User: The target is a bacterial polymerase nucleotidyl transferase domain-containing protein.

Target sequence: MHPSIERVRPDIEALCARLGVERLELFGSATGPGFDPARSDVDVVVELGRRTSDRFGAYFDLKDGLEQLLGRPVDLVIDDAVVNPYVRRAMDRQRVALYAA

Starting minibinder sequence: SREELRELARRIAKKYLSRVKPSDSERMVENLAANLFVIFAEEVGDEFDLDDIEEVFGRAAAERLEWVRRNQ

Modelled complex:
Amino acid sequence: MHPSIERVRPDIEALCARLGVERLELFGSATGPGFDPARSDVDVVVELGRRTSDRFGAYFDLKDGLEQLLGRPVDLVIDDAVVNPYVRRAMDRQRVALYAA
Amino acid sequence: SREELRELARRIAKKYLSRVKPSDSERMVENLAANLFVIFAEEVGDEFDLDDIEEVFGRAAAERLEWVRRNQ
Repeated sequence: MHPSIERVRPDIEALCARLGVERLELFGSATGPGFDPARSDVDVVVELGRRTSDRFGAYFDLKDGLEQLLGRPVDLVIDDAVVNPYVRRAMDRQRVALYAA
Repeated sequence: SREELRELARRIAKKYLSRVKPSDSERMVENLAANLFVIFAEEVGDEFDLDDIEEVFGRAAAERLEWVRRNQ
């Protein structure tokens, strides 16, 4: 995981706890040393918790919060919503846990 | 009812896809629509056939992408 992401990991964990996130993982280029923090989007997969009262709002608040913390666009996906086979394969090859409730 | 679910989906799609900005990519908009449908389906449960509900989110995404193109 790139150091720029490691630096904000405690803030990411606090954000996830506030929003009722069950699980959050990095995938794609952000998991390896080739990540360019100035140019790369950050690919993130989430499982939202069942107890979250406004899951639609939580999704957008999480995306916005992550973008603020990382200073980069975040492509926040729900695992079941991934229909693109190339994205699916990237998710299956390498994931790094950021948060688990 | 199914009619009520379709109208609810339409309201949700309008509410959240309207937050898409001209700077957001087409990929981002399509992902948001798919994600909104998955959240909707999880809230409703599997007791309903949701095929035409998925189309509501897809249509809303297409309309928003058209708006973004006109406002670049």

Expert: Every structure and effect on binding discussed here is computed rather than measured.

User: What does I12V do? Ile12, on the binder's first helix, rests against the target's Phe56.

Expert: The calculation rates this mutant about level with the starting design, which stays the baseline. Val12 still reaches Phe56, so a branched hydrophobic side chain one carbon smaller seems sufficient here.

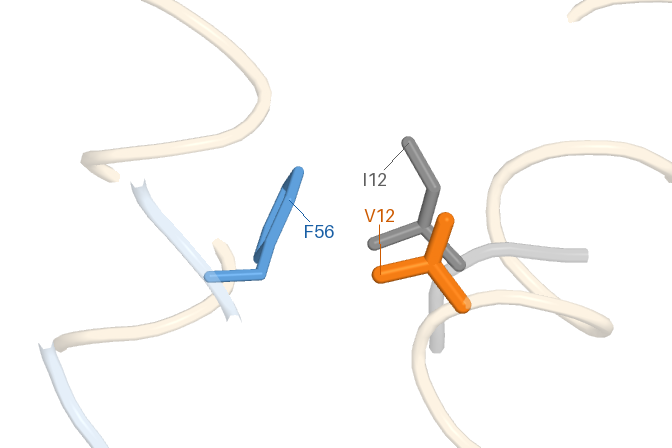
The I12V site beside target Phe56, with the old side chain in gray, the new one in orange and the target residue in blue. These views use one predicted model apiece and draw its polar contacts as dashes; the text follows the consensus of the predictions, so the two can differ.

User: On the same helix, Arg19 lies against target Phe60 and forms a salt bridge with target Asp64. How does R19Y fare?

Expert: Predicted binding hardly changes. Tyr19 keeps the Phe60 contact and gives up the salt bridge, while binder Asn35 picks up a contact with target Val77. Either the charge pair contributes little or the new packing offsets its loss.

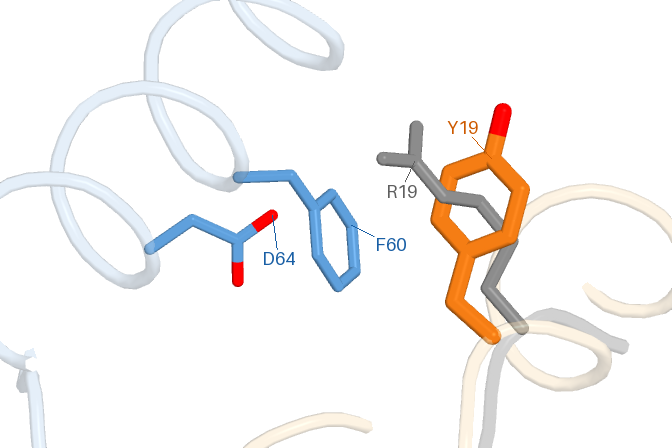
R19Y shown with target residues Phe60 and Asp64.

User: What about F40Q? Phe40, on the binder's second helix, touches target Phe56.

Expert: This mutant is strongly disfavored by the calculation. It cannot be placed reliably on the target, so its contacts are unknown. One possibility is that a long side chain ending in a polar amide fits poorly beside Phe56, where it could lose contact with water without gaining a hydrogen-bond partner.

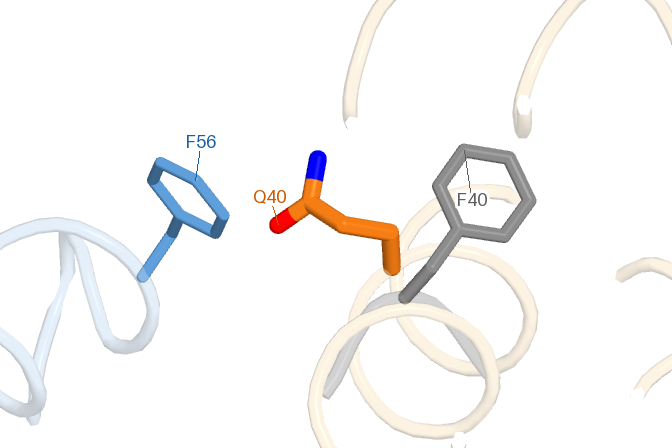
The site of F40Q next to target Phe56.

User: Glu43, also on the second helix, pairs with the target's Arg55. What happens with E43Q?

Expert: It is expected to bind about as well as the baseline. The neutral Gln43 trades the salt bridge for packing against target Phe56, and binder Arg27 loses its salt bridge to target Asp41. Neither charge pair appears essential.

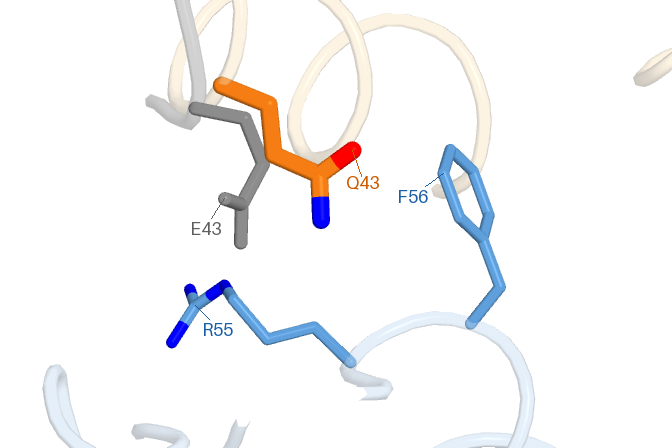
E43Q with the target's Arg55 and Phe56.

User: Tyr16 in the first helix contacts both Phe56 and Phe60 of the target. Does Y16F change anything?

Expert: The calculation has no real preference between them. Phe16 meets the same two rings, although the link from binder Arg27 to target Asp41 again drops out. The tyrosine hydroxyl seems to add little in this baseline.

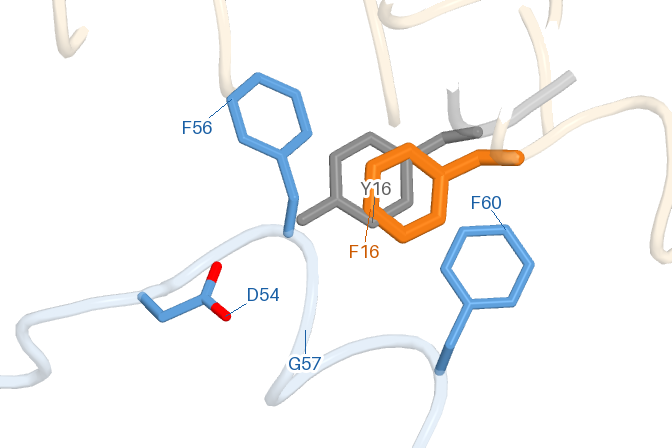
Y16F among target residues Asp54, Phe56, Gly57 and Phe60.

User: And E42H? Glu42 on the second helix forms a salt bridge with target Arg55, but also sits near the like charge of target Asp80.

Expert: Expected binding stays about the same. His42 loses the salt bridge and hydrogen-bonds to Asp80. Giving up an attraction while replacing a repulsion with a hydrogen bond plausibly amounts to an even trade.

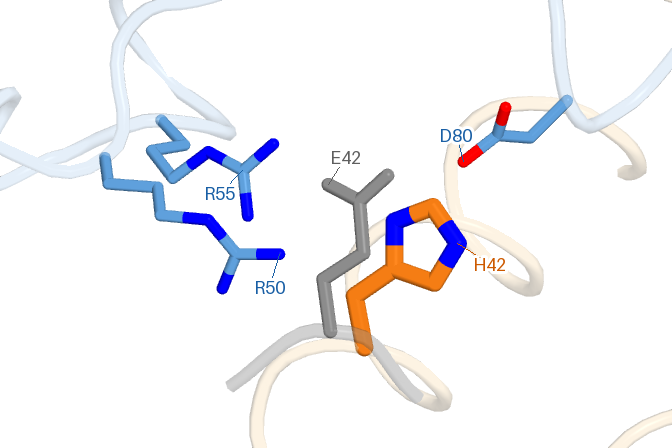
E42H with target Arg50, Arg55 and Asp80.

User: Returning to binder Arg19 and its contacts with target Phe60 and Asp64, what does R19N do?

Expert: It is neither favored nor disfavored by the calculation. The short Asn19 only grazes Phe60 and makes no salt bridge, and binder Arg27 lets go of target Asp41. Together with the tyrosine mutant, this suggests that the baseline depends little on position 19.

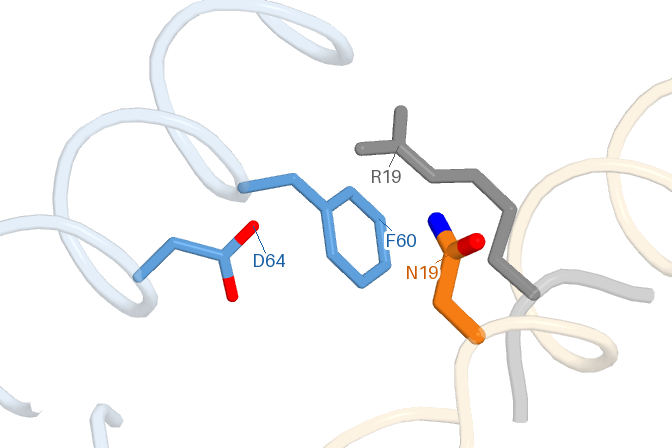
R19N beside the target's Phe60 and Asp64.

User: Y16M replaces the binder ring that lies against target Phe56 and Phe60 with a flexible chain. What is predicted?

Expert: The mutant should be a comparable binder, according to the calculation. Met16 touches both phenylalanines. Elsewhere, binder Val38 gains a contact with target Ile78, and binder Arg27 loses target Asp41. Position 16 apparently can cover this patch with either an aromatic or a nonaromatic hydrophobic side chain.

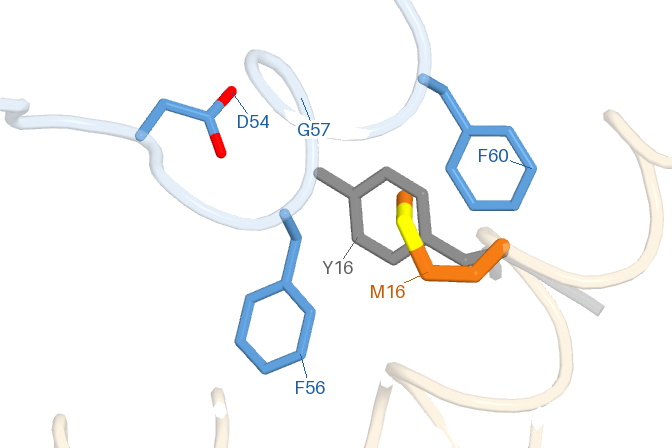
Y16M shown with target Asp54, Phe56, Gly57 and Phe60.

User: How does F40T compare with the baseline, where binder Phe40 leans on target Phe56?

Expert: The two are expected to bind similarly. Thr40 scarcely reaches Phe56. Binder Asn31 and Asn35 both gain contacts with target Val77, while binder Ile39 loses target Tyr59. A large ring at position 40 is therefore dispensable in this model. Compact threonine, with its methyl group, may be easier to accommodate than glutamine, though the contacts do not settle why they differ so much.

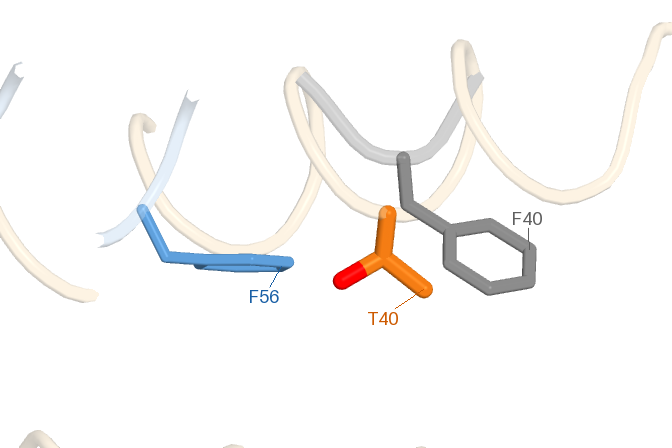
F40T next to the target's Phe56.

User: Leu36, in the middle of the second helix, sits against target Phe56 and Phe60. What comes of L36K?

Expert: This mutant is expected to be a weaker binder. No dependable bound arrangement emerges for it. The likely difficulty is that lysine brings a charge into a hydrophobic contact, where shedding its surrounding water is costly.

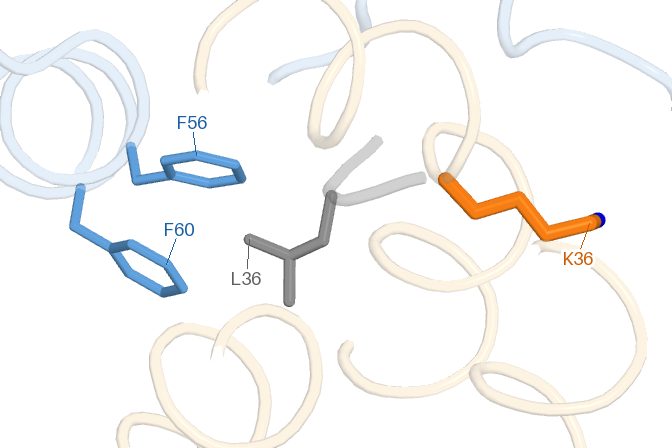
L36K laid onto the earlier design's pose, with target Phe56 and Phe60.

User: What about V38A? Val38 on the second helix touches target Asp80 and Ala81.

Expert: Computed binding is essentially unchanged. Ala38 retains only the Ala81 contact, and the salt bridge between binder Arg27 and target Asp41 disappears. Valine's extra bulk seems to contribute little here.

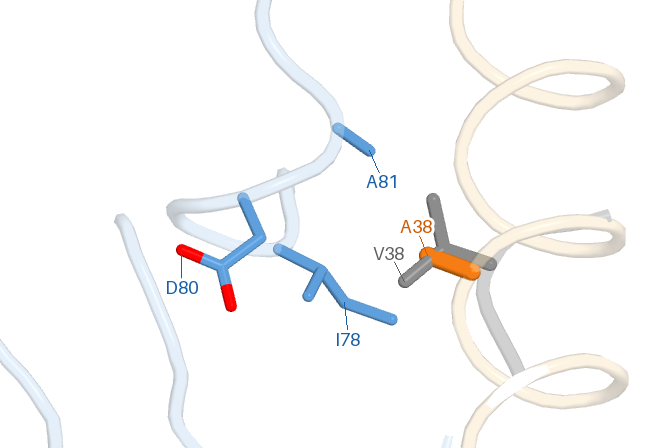
V38A with target residues Ile78, Asp80 and Ala81.

User: Its neighbor Ile39 contacts the target's Arg55, Phe56, Tyr59 and Ile78. How does I39L do?

Expert: It comes out about even in the calculation, so the starting design is still the baseline. Leu39 keeps those partners except Tyr59. Binder Phe40 also loses target Phe56, and binder Glu43 loses its salt bridge to target Arg55. The site seems to accept a differently branched hydrophobic residue of the same size.

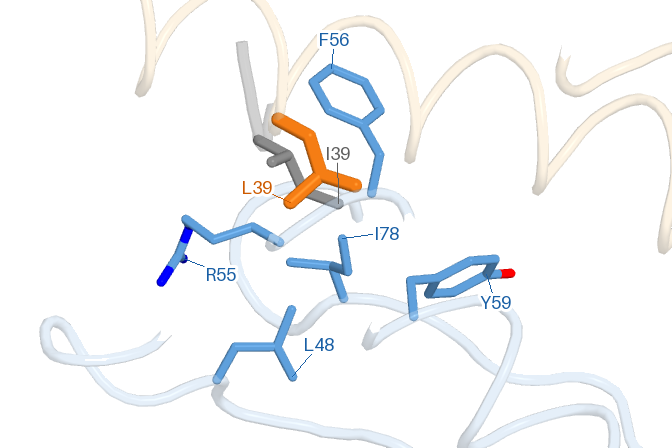
I39L among target Leu48, Arg55, Phe56, Tyr59 and Ile78.

User: Asn35 on the second helix packs against target Tyr59 and Ile78, and hydrogen-bonds to Tyr59 and the backbone of target Leu76 and Ile78. What does N35S do?

Expert: N35S is favored by the calculation and becomes the new baseline. Ser35 keeps the packing and the bond to the Ile78 backbone, but drops the other hydrogen bonds. Binder Asn31 now touches target Val77 and binder Val38 touches target Ile78, while binder Arg27 loses target Asp41. A smaller residue may let the helix settle more comfortably against the target's strand, outweighing the lost bonds.

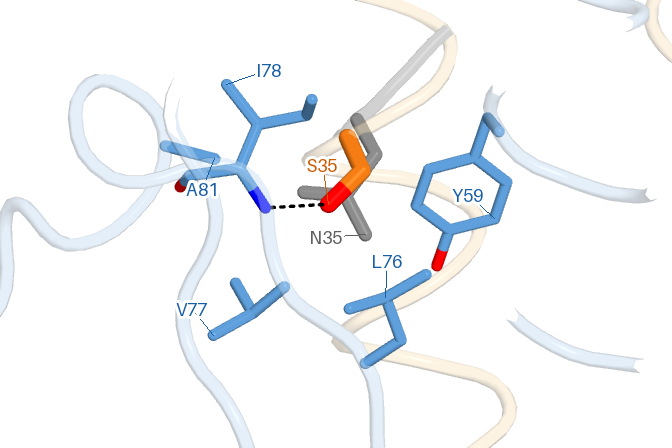
N35S with target Tyr59, Leu76, Val77, Ile78 and Ala81.

User: With Ser35 carried forward, what is the effect of A34W? Ala34, on the same binder helix, only brushes target Ala81.

Expert: A weaker binder is expected. Despite its size, Trp34 makes hardly any contact with Ala81 either, and binder Val38 loses its packing against target Ile78 and Asp80. The bulky ring may disturb the neighboring fit without adding useful contact of its own.

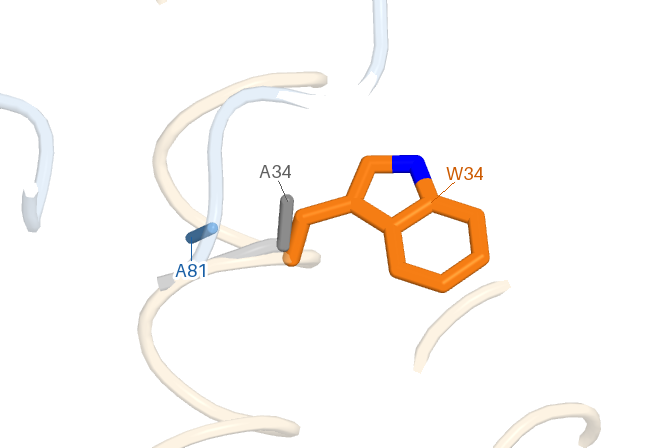
A34W beside target Ala81.

User: And F40G, at the binder position where phenylalanine meets target Phe56?

Expert: The calculation disfavors it heavily relative to the Ser35 baseline, and gives no trustworthy picture of the complex. Glycine removes the side chain altogether and tends to destabilize helices. Since threonine is tolerated in the starting design, a loosened helix or an emptied space is a likelier cause than loss of the aromatic contact alone.

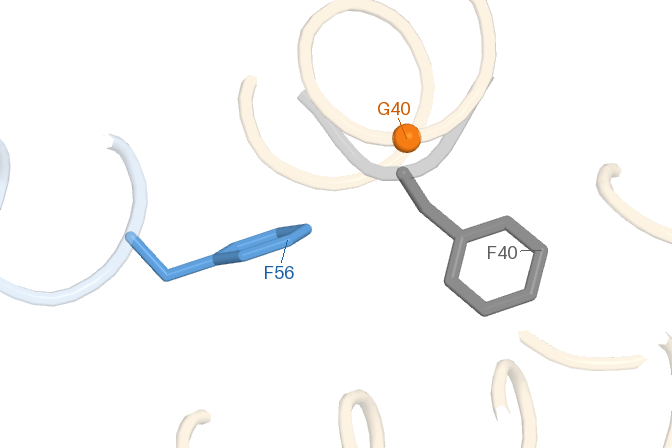
The site of F40G with target Phe56.

User: Binder Ser35 nestles against target Tyr59 and Ile78 and bonds to the Ile78 backbone. What happens with S35M?

Expert: This mutant is expected to be a much weaker binder, and its placement on the target is uncertain. Methionine cannot reproduce the hydroxyl's hydrogen bond and probably crowds the strand. That reading fits the order at this position, with small polar serine ahead of asparagine and long nonpolar methionine far behind serine.

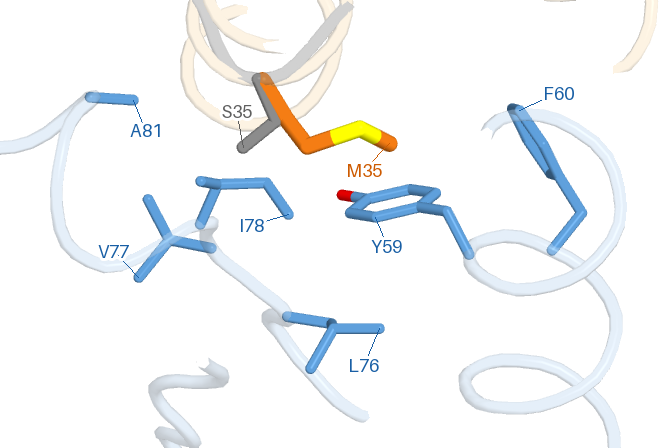
S35M laid onto the earlier design's pose, with target Tyr59, Phe60, Leu76, Val77, Ile78 and Ala81.

User: In the baseline, Met28 near the start of the second helix touches target Lys63, Pro73 and Asp75. How does M28K fare?

Expert: It is disfavored by a wide margin in the calculation, with no reliable binding geometry to inspect. Although lysine could in principle pair with Asp75, it would also bring a positive charge near Lys63 and replace methionine's nonpolar packing. Those costs may dominate.

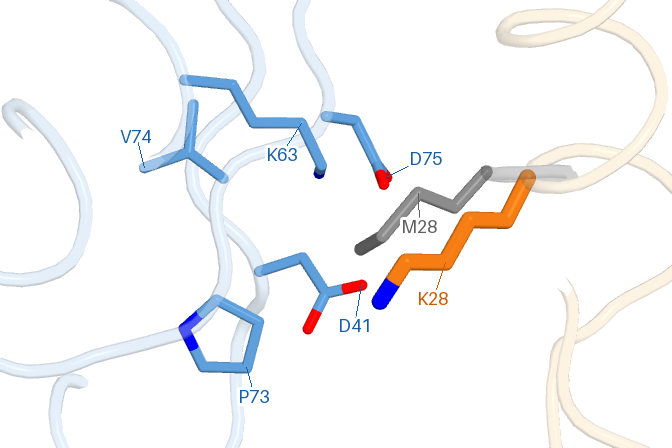
M28K among target Asp41, Lys63, Pro73, Val74 and Asp75.

User: One helical turn along, binder Leu32 lies against target Tyr59 and Phe60. What does L32M do?

Expert: The mutant is expected to be a much stronger binder, and it becomes the baseline. Met32 keeps both aromatic contacts and also reaches target Lys63. On the binder's first helix, Tyr16 gains a hydrogen bond to target Asp54 and packing against target Gly57, and Arg19 gains a salt bridge to target Asp61. Binder Met28, Asn31 and Ile39 lose their contacts with target Lys63, Val77 and Tyr59, respectively. The longer, unbranched methionine may fit over the rings more easily and let the first helix engage more fully.

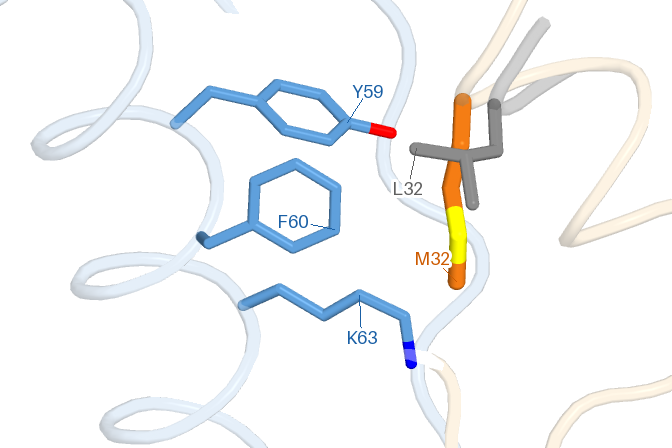
L32M with the target's Tyr59, Phe60 and Lys63.

User: Which design comes out best overall?

Expert: The one carrying N35S and L32M. It is expected to be a much stronger binder than the starting design, and its interface is predicted with confidence.

Final sequence: SREELRELARRIAKKYLSRVKPSDSERMVENMAASLFVIFAEEVGDEFDLDDIEEVFGRAAAERLEWVRRNQ

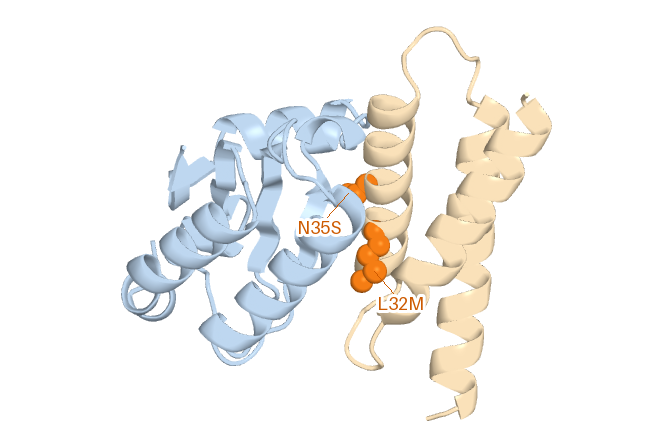
The whole final complex, with the target in pale blue, the binder in pale orange and the side chains changed by L32M and N35S as orange spheres.

User: What does this target want from a binder?

Expert: The predictions favor a hydrophobic helical face over the target's Phe56, Tyr59, Phe60 and Ile78. Binder positions 32, 36 and 39 supply its center, with flexible methionine preferred at 32, leucine over lysine at 36, and either isoleucine or leucine at 39. Positions 12 and 16 add cover and accept the hydrophobic alternatives tried. Along the target's strand from Val74 to Ile78, the predictions favor methionine over lysine at binder position 28, and a small serine at 35 that can hydrogen-bond to the backbone.

The binder's salt bridges from positions 19, 42 and 43 each look replaceable, at least in the starting design. The changes to avoid, by these calculations, are lysine at 28 or 36, bulk such as tryptophan at 34 or methionine at 35, and glutamine or glycine at 40, where phenylalanine and threonine both serve.